Redesigning a nanobody against the UPF0125 protein HND53_11910

The target was the UPF0125 protein HND53_11910 from Pseudomonadota, or possibly one domain of it: MEPNETISVEVIYIEPNSENSLKLDLVKGSNIEQAIKTSGLLDCFPEIDLSVNKVGIFSKIQTLDTILQSGDRVEIYRPLLADPKEARRQRAKKK

The starting binder was this nanobody: QVQLVESGGGSVQAGGSLRLSCAASGQTYSIKTFGWFRQAPGKEREGVAALRRSDGSTYYADSVKGRFTVSLDNAKNTVYLQMNSLKPEDTALYYCAAVGAYLDNPFNLRLYRYWGQGTQVTVSA

The site combined a strand (target L22 to D25), a neighboring loop (around E19 to S21) and a helical stretch running from T38 toward F45. The nanobody engaged it mostly through CDR3, with one salt bridge from CDR1. Residues are numbered sequentially along each chain, without an antibody numbering scheme.

All structures and outcomes here were computed by a prediction model, and none was measured. Each candidate was made by mutating the incumbent, the best nanobody so far, and was compared with it.

Predicted affinity for the L103F/D104E/R113P variant went down. In CDR3, L103 had packed against target L22, D104 had hydrogen-bonded to target S21, and R113 had only grazed target T38. Glutamate preserved a negative charge that had sat close to the target's acidic E10 and E19. The model could not place this candidate reliably, so its new contacts were unknown.

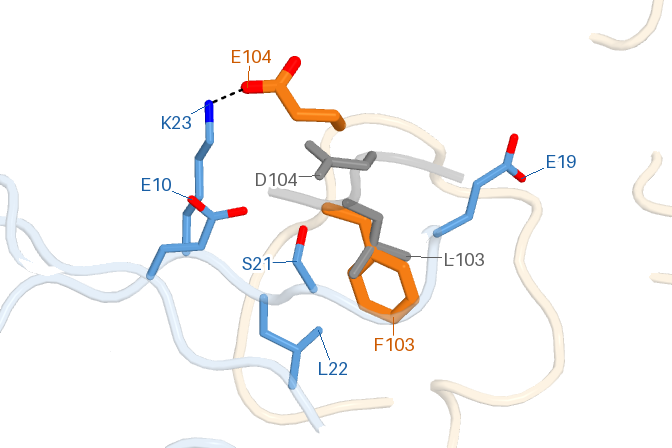
D104E and L103F near target E10, E19, S21 and L22, with old side chains in gray, new ones in orange and target residues in blue. The close-ups each come from a single predicted structure, whose polar contacts are dashed; the text goes by what most predictions agree on, which may be fewer bonds.

Applied to the incumbent, D104A/R110Y/L111I was predicted to disfavor binding. R110 had formed a salt bridge with target E47, hydrogen-bonded to the backbone of C44 and leaned on F45, while L111 had rested on target N20, L22 and F45. Tyrosine cannot make that salt bridge, nor alanine the hydrogen bond from D104. Those losses may have mattered, though no dependable pose emerged.

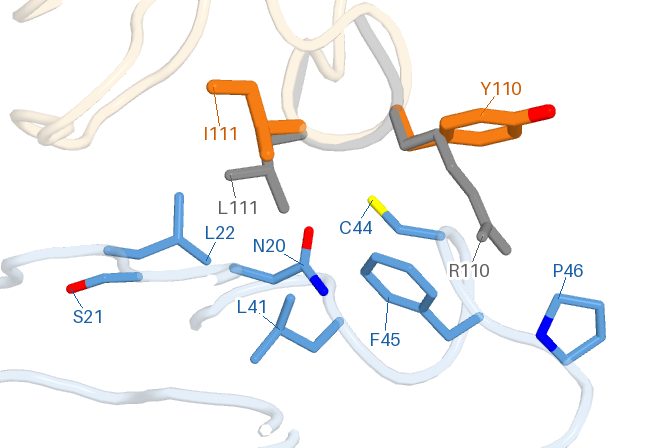
R110Y and L111I laid onto the earlier design's pose, by target N20, L22, C44 and F45.

For Y29F/F34L/R52E/L109P, the model expected binding to fall. These positions, spread over all three CDRs, had made no lasting contact with the target, and the candidate's placement was uncertain. The contacts did not explain the result, although an indirect effect on loop shape was possible.

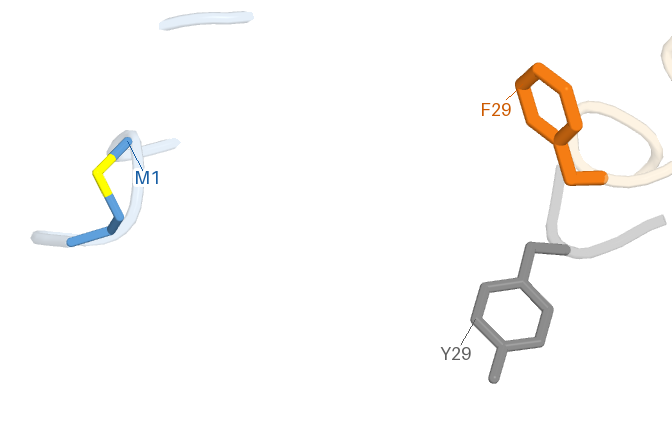
Y29F, shown with target M1.

With Y102T/L103F, predicted binding weakened. Binder Y102 had shared a backbone-to-backbone hydrogen bond with target K23 and also packed against it. Threonine could in principle keep the bond but offered less packing surface, while phenylalanine added bulk beside target L22. Without a trustworthy pose, neither could be singled out.

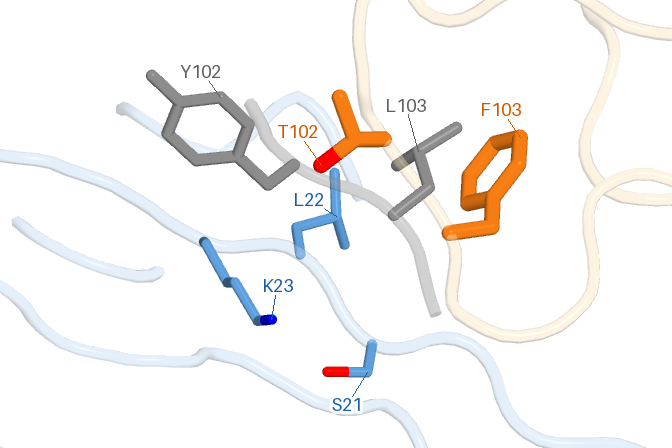
Y102T and L103F beside target S21, L22 and K23.

Predicted affinity for the G100N/L103F variant dropped. Binder G100 had just brushed target K23 and L24, and asparagine added a side chain while restricting the backbone. The binding mode was again unresolved. L103F had now featured in several losing candidates, but always alongside other mutations, so its own effect was unknown.

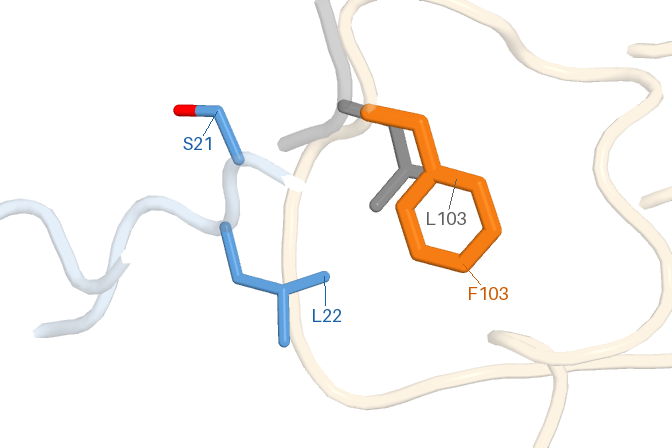
L103F next to target S21 and L22.

Applied to the incumbent, K32H/V99Y/G100L/R110L worked against binding in the prediction. It gave up the charges behind two salt bridges, from K32 in CDR1 to target D25 and from R110 to target E47. It also added bulk at binder positions 99 and 100, which had made little or no contact. Either could have hurt, and the model settled on no clear complex. The starting nanobody was still the incumbent.

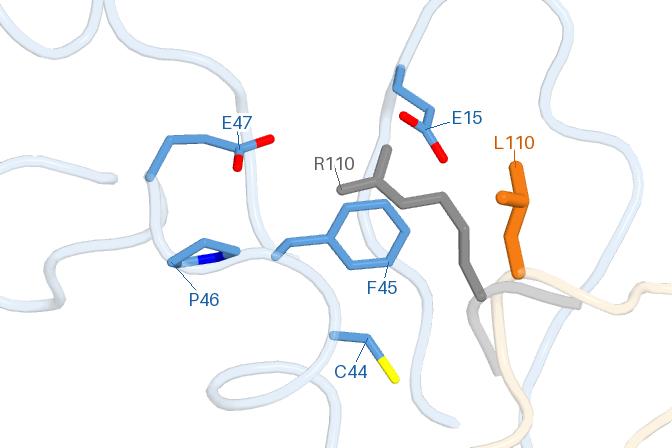
R110L among target E15, C44, F45 and E47.

For K32G/Y102S/D104P, the model expected binding to rise. Glycine lost the salt bridge to target D25. Serine gave up the tyrosine's packing on target K23 but kept the backbone hydrogen bond. Proline packed against target S21 in place of hydrogen-bonding to it, and removed the negative charge near target E10 and E19. Reduced repulsion or a stiffer loop might have outweighed the losses, but the mutations were not tested separately. This became the incumbent.

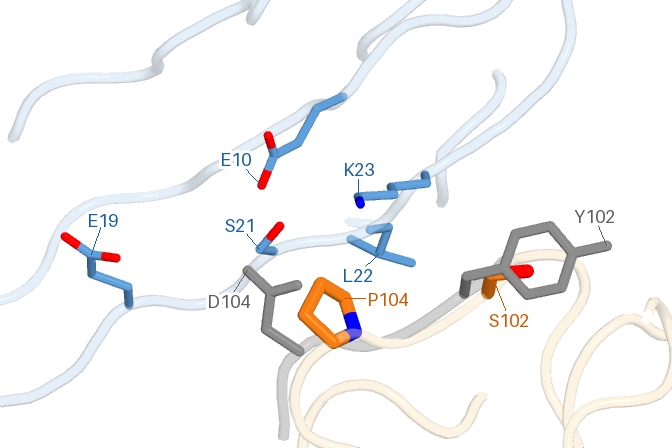
D104P and Y102S alongside target E10, E19, S21 and K23.

With S102N/L111D/R113N, predicted binding weakened sharply. In the new incumbent, R113 formed a salt bridge with target D43, which asparagine could not replace. Aspartate put a charge where L111 had nestled against target N20, L22 and F45. Burying a carboxylate in such a largely nonpolar patch is usually costly, a plausible reason why no convincing pose was found.

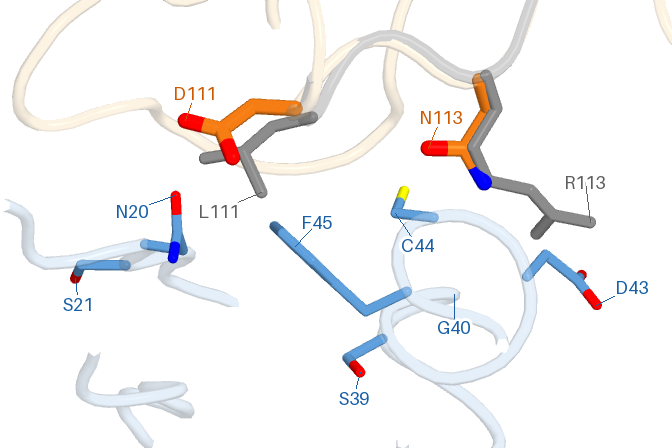
L111D and R113N superimposed on the earlier design's pose, near target N20, D43 and F45.

Predicted affinity for the P104S/R110G/L111M/R113K variant fell steeply. Methionine stayed hydrophobic and lysine stayed positive, but glycine removed the side chain that had lain on target F45, and serine replaced the proline resting on target S21. Lost packing and a looser CDR3 could have contributed, though the predicted complex was too uncertain to tell.

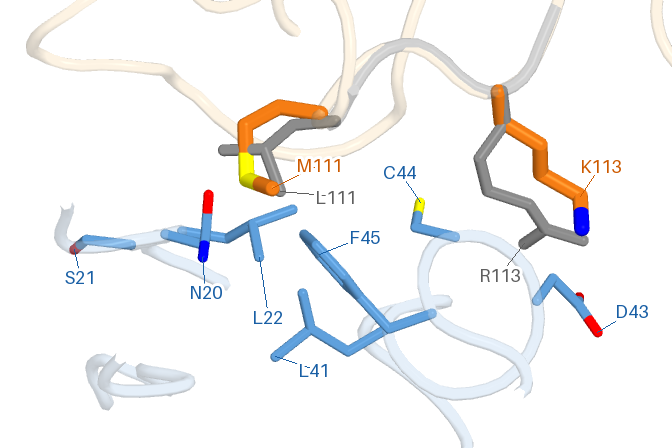
L111M and R113K laid onto the earlier design's pose, by target L22, D43 and F45.

Applied to the incumbent, P104Y/L111H was predicted to disfavor binding strongly. Tyrosine brought a large ring where the compact proline had met target S21. Histidine, more polar than leucine, may have been a poor partner for target L22 and F45. The model offered no reliable arrangement to distinguish these possibilities.

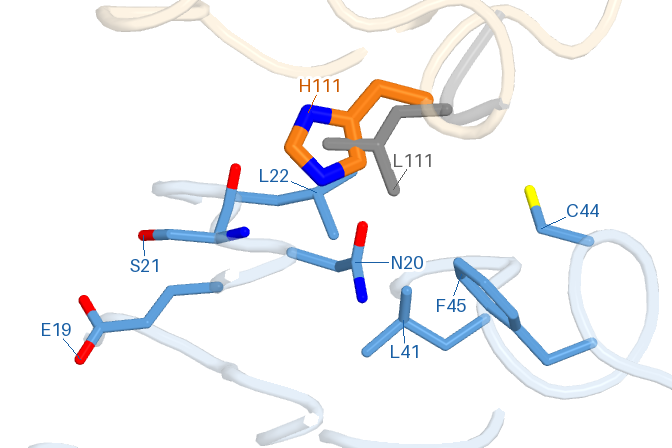
L111H overlaid on the earlier design's pose, with target N20, L22 and F45.

For A101P/S102Y/P104E/R113Q, the model expected binding to fall a long way. Binder A101 had packed on target L22, right beside the backbone hydrogen bond to K23, and proline might have distorted that pairing. Glutamine also removed the charge facing target D43, and glutamate replaced the proline on target S21. The candidate had no well-defined pose, and the cause stayed open.

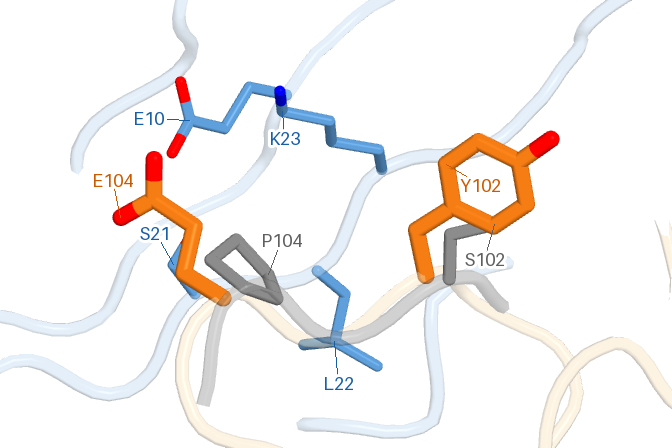
P104E and S102Y placed on the earlier design's pose, near target E10, S21 and K23.

With S102T/R110K, predicted binding improved. Threonine kept the backbone hydrogen bond to target K23, and its branched side chain generally suits an extended backbone. In the incumbent, R110 had been left simply packing on target F45. Lysine kept that packing and added a salt bridge to target E15. That was the visible gain, although the two mutations shared the result. Both were carried forward.

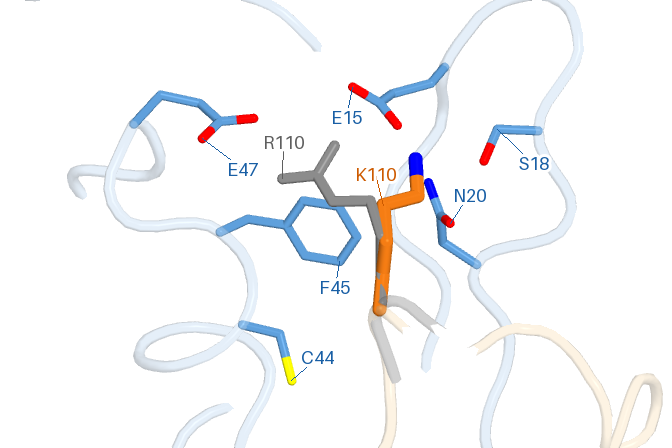
R110K with target E15, F45 and E47.

Predicted affinity for the G100N/L103F/L111Y/R113P variant went up. Where glycine had made no steady contact, N100 packed on target T38 and hydrogen-bonded to its backbone. F103 stayed on target L22, and Y111 kept the leucine's contacts while also reaching target L41. P113 traded the salt bridge to target D43 for packing on G40 and C44, and binder P104 lost contact with target S21.

Broader coverage of the helical stretch probably helped. G100N/L103F had lost on the starting nanobody, so its effect apparently depended on the surrounding sequence, or was outweighed here. This candidate became the incumbent.

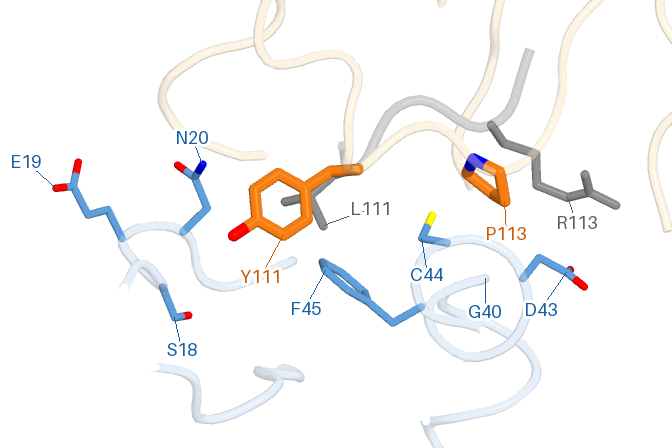
L111Y and R113P against target N20, G40, D43, C44 and F45.

Applied to the incumbent, T102V/F103D/N108S/Y111H weighed heavily against binding in the model, which could no longer position the nanobody with confidence. Aspartate put a charge where F103 had covered target L22, and histidine shrank the ring that had spanned target N20, L22, L41 and F45. These seemed likelier causes than valine, which could keep the backbone bond to target K23, or serine, since N108 had scarcely reached target N20.

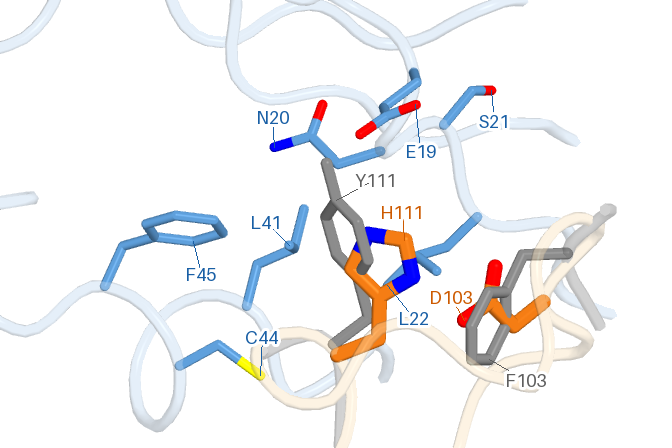
Y111H and F103D around target N20, L22, L41 and F45.

For P113K/Y114M, the model expected a large fall in binding, and the pose became uncertain. Lysine replaced the rigid ring that had fitted against target G40 and C44. Arginine had served here in earlier incumbents, so positive charge alone was an unlikely explanation. Binder Y114 had no regular target contact but may have supported the base of CDR3.

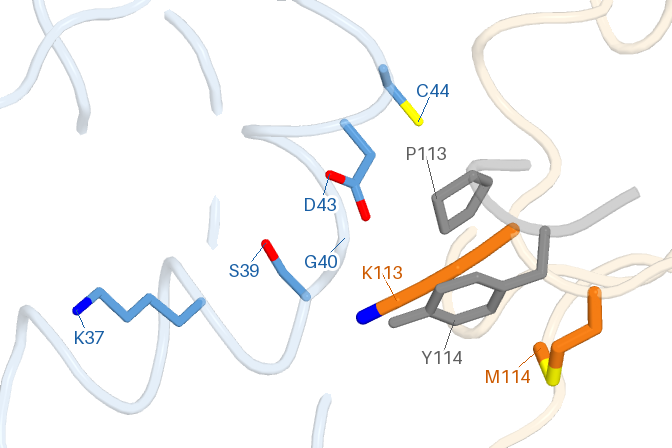
P113K and Y114M near target G40, D43 and C44.

With G32K/R52E/P104E, predicted binding strengthened. K32 restored the original salt bridge to target D25, while position 52 in CDR2 made no steady contact before or after. P104 had by now been packing on target N20. With glutamate there, a backbone hydrogen bond to N20 appeared, and binder N105 gained another.

The salt bridge and a better-placed backbone may both have helped. Glutamate at 104 had appeared in two losing candidates, so this was no evidence of a general preference for it. All three mutations were kept.

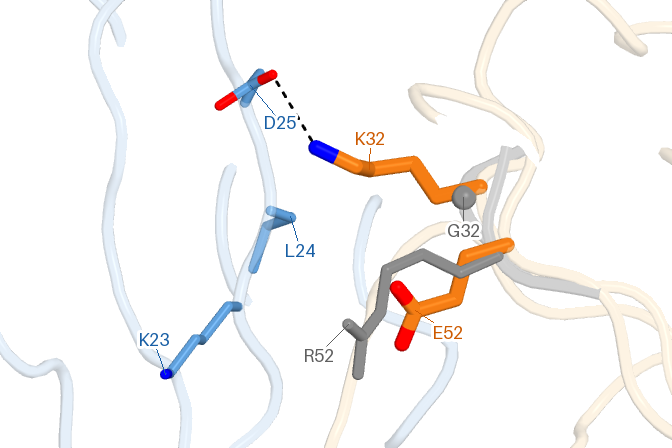
G32K and R52E, shown with target K23, L24 and D25.

Predicted affinity for the T102S/P113L variant plunged, and no credible pose remained. Serine at 102 had sustained the backbone bond to target K23 in an earlier incumbent, which pointed suspicion toward P113L. Leucine lacks proline's backbone constraint and may have fitted poorly against target G40 and C44, though this mutation was never isolated.

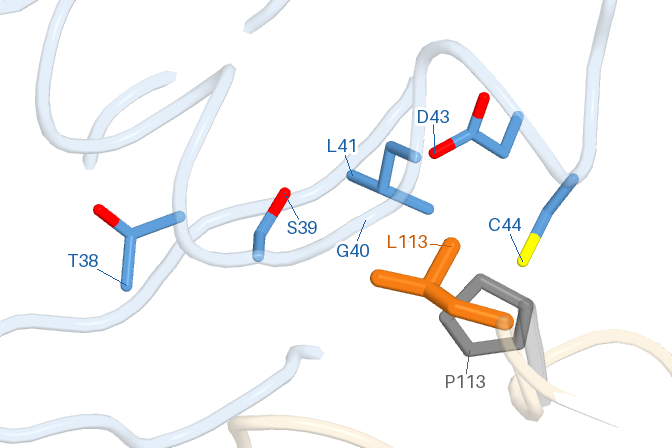
P113L laid onto the earlier design's pose, among target T38, G40, D43 and C44.

The best design overall was therefore the one produced by G32K/R52E/P104E. It differed from the start by R52E/G100N/Y102T/L103F/D104E/R110K/L111Y/R113P, had a confidently modelled interface, and was predicted to bind far better.

Its sequence was: QVQLVESGGGSVQAGGSLRLSCAASGQTYSIKTFGWFRQAPGKEREGVAALERSDGSTYYADSVKGRFTVSLDNAKNTVYLQMNSLKPEDTALYYCAAVNATFENPFNLKYYPYWGQGTQVTVSA

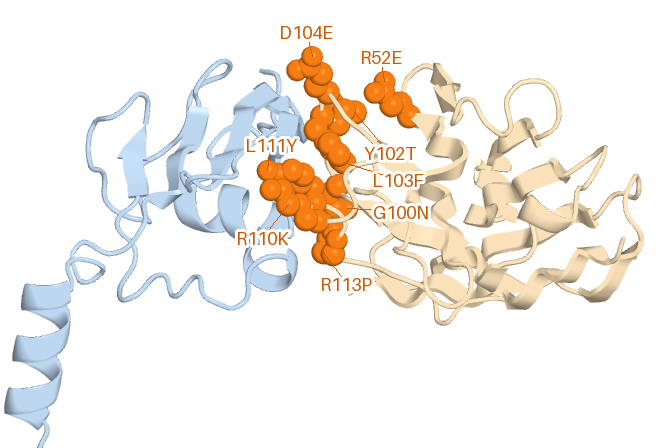
The whole final complex, with the target in pale blue, the binder in pale orange and side chains that differ from the start as orange spheres.

Against this target, the predictions favored a CDR3 that covered the nonpolar patch around target L22, L41 and F45. That meant small A101 and aromatic F103 on L22, with Y111 spanning the patch. They favored backbone hydrogen bonds alongside it, from binder T102 to target K23 and from binder positions 104 and 105 to target N20, where loop geometry seemed to matter more than any one side chain. On the helical side, the best design used polar N100 against target T38 and compact P113 against G40 and C44. At the edges, binder lysines 32 and 110 paired with target D25 and E15, although the first was dispensable in some incumbents.

The predictions went against candidates with aspartate at binder position 103 or 111, histidine at 111, no positive charge at 110, or a replacement for P113 once it was established. Each of these came bundled with other mutations, and several residues in the best design had lost in earlier combinations, so the predictions favored this set of CDR3 residues together more clearly than any one alone.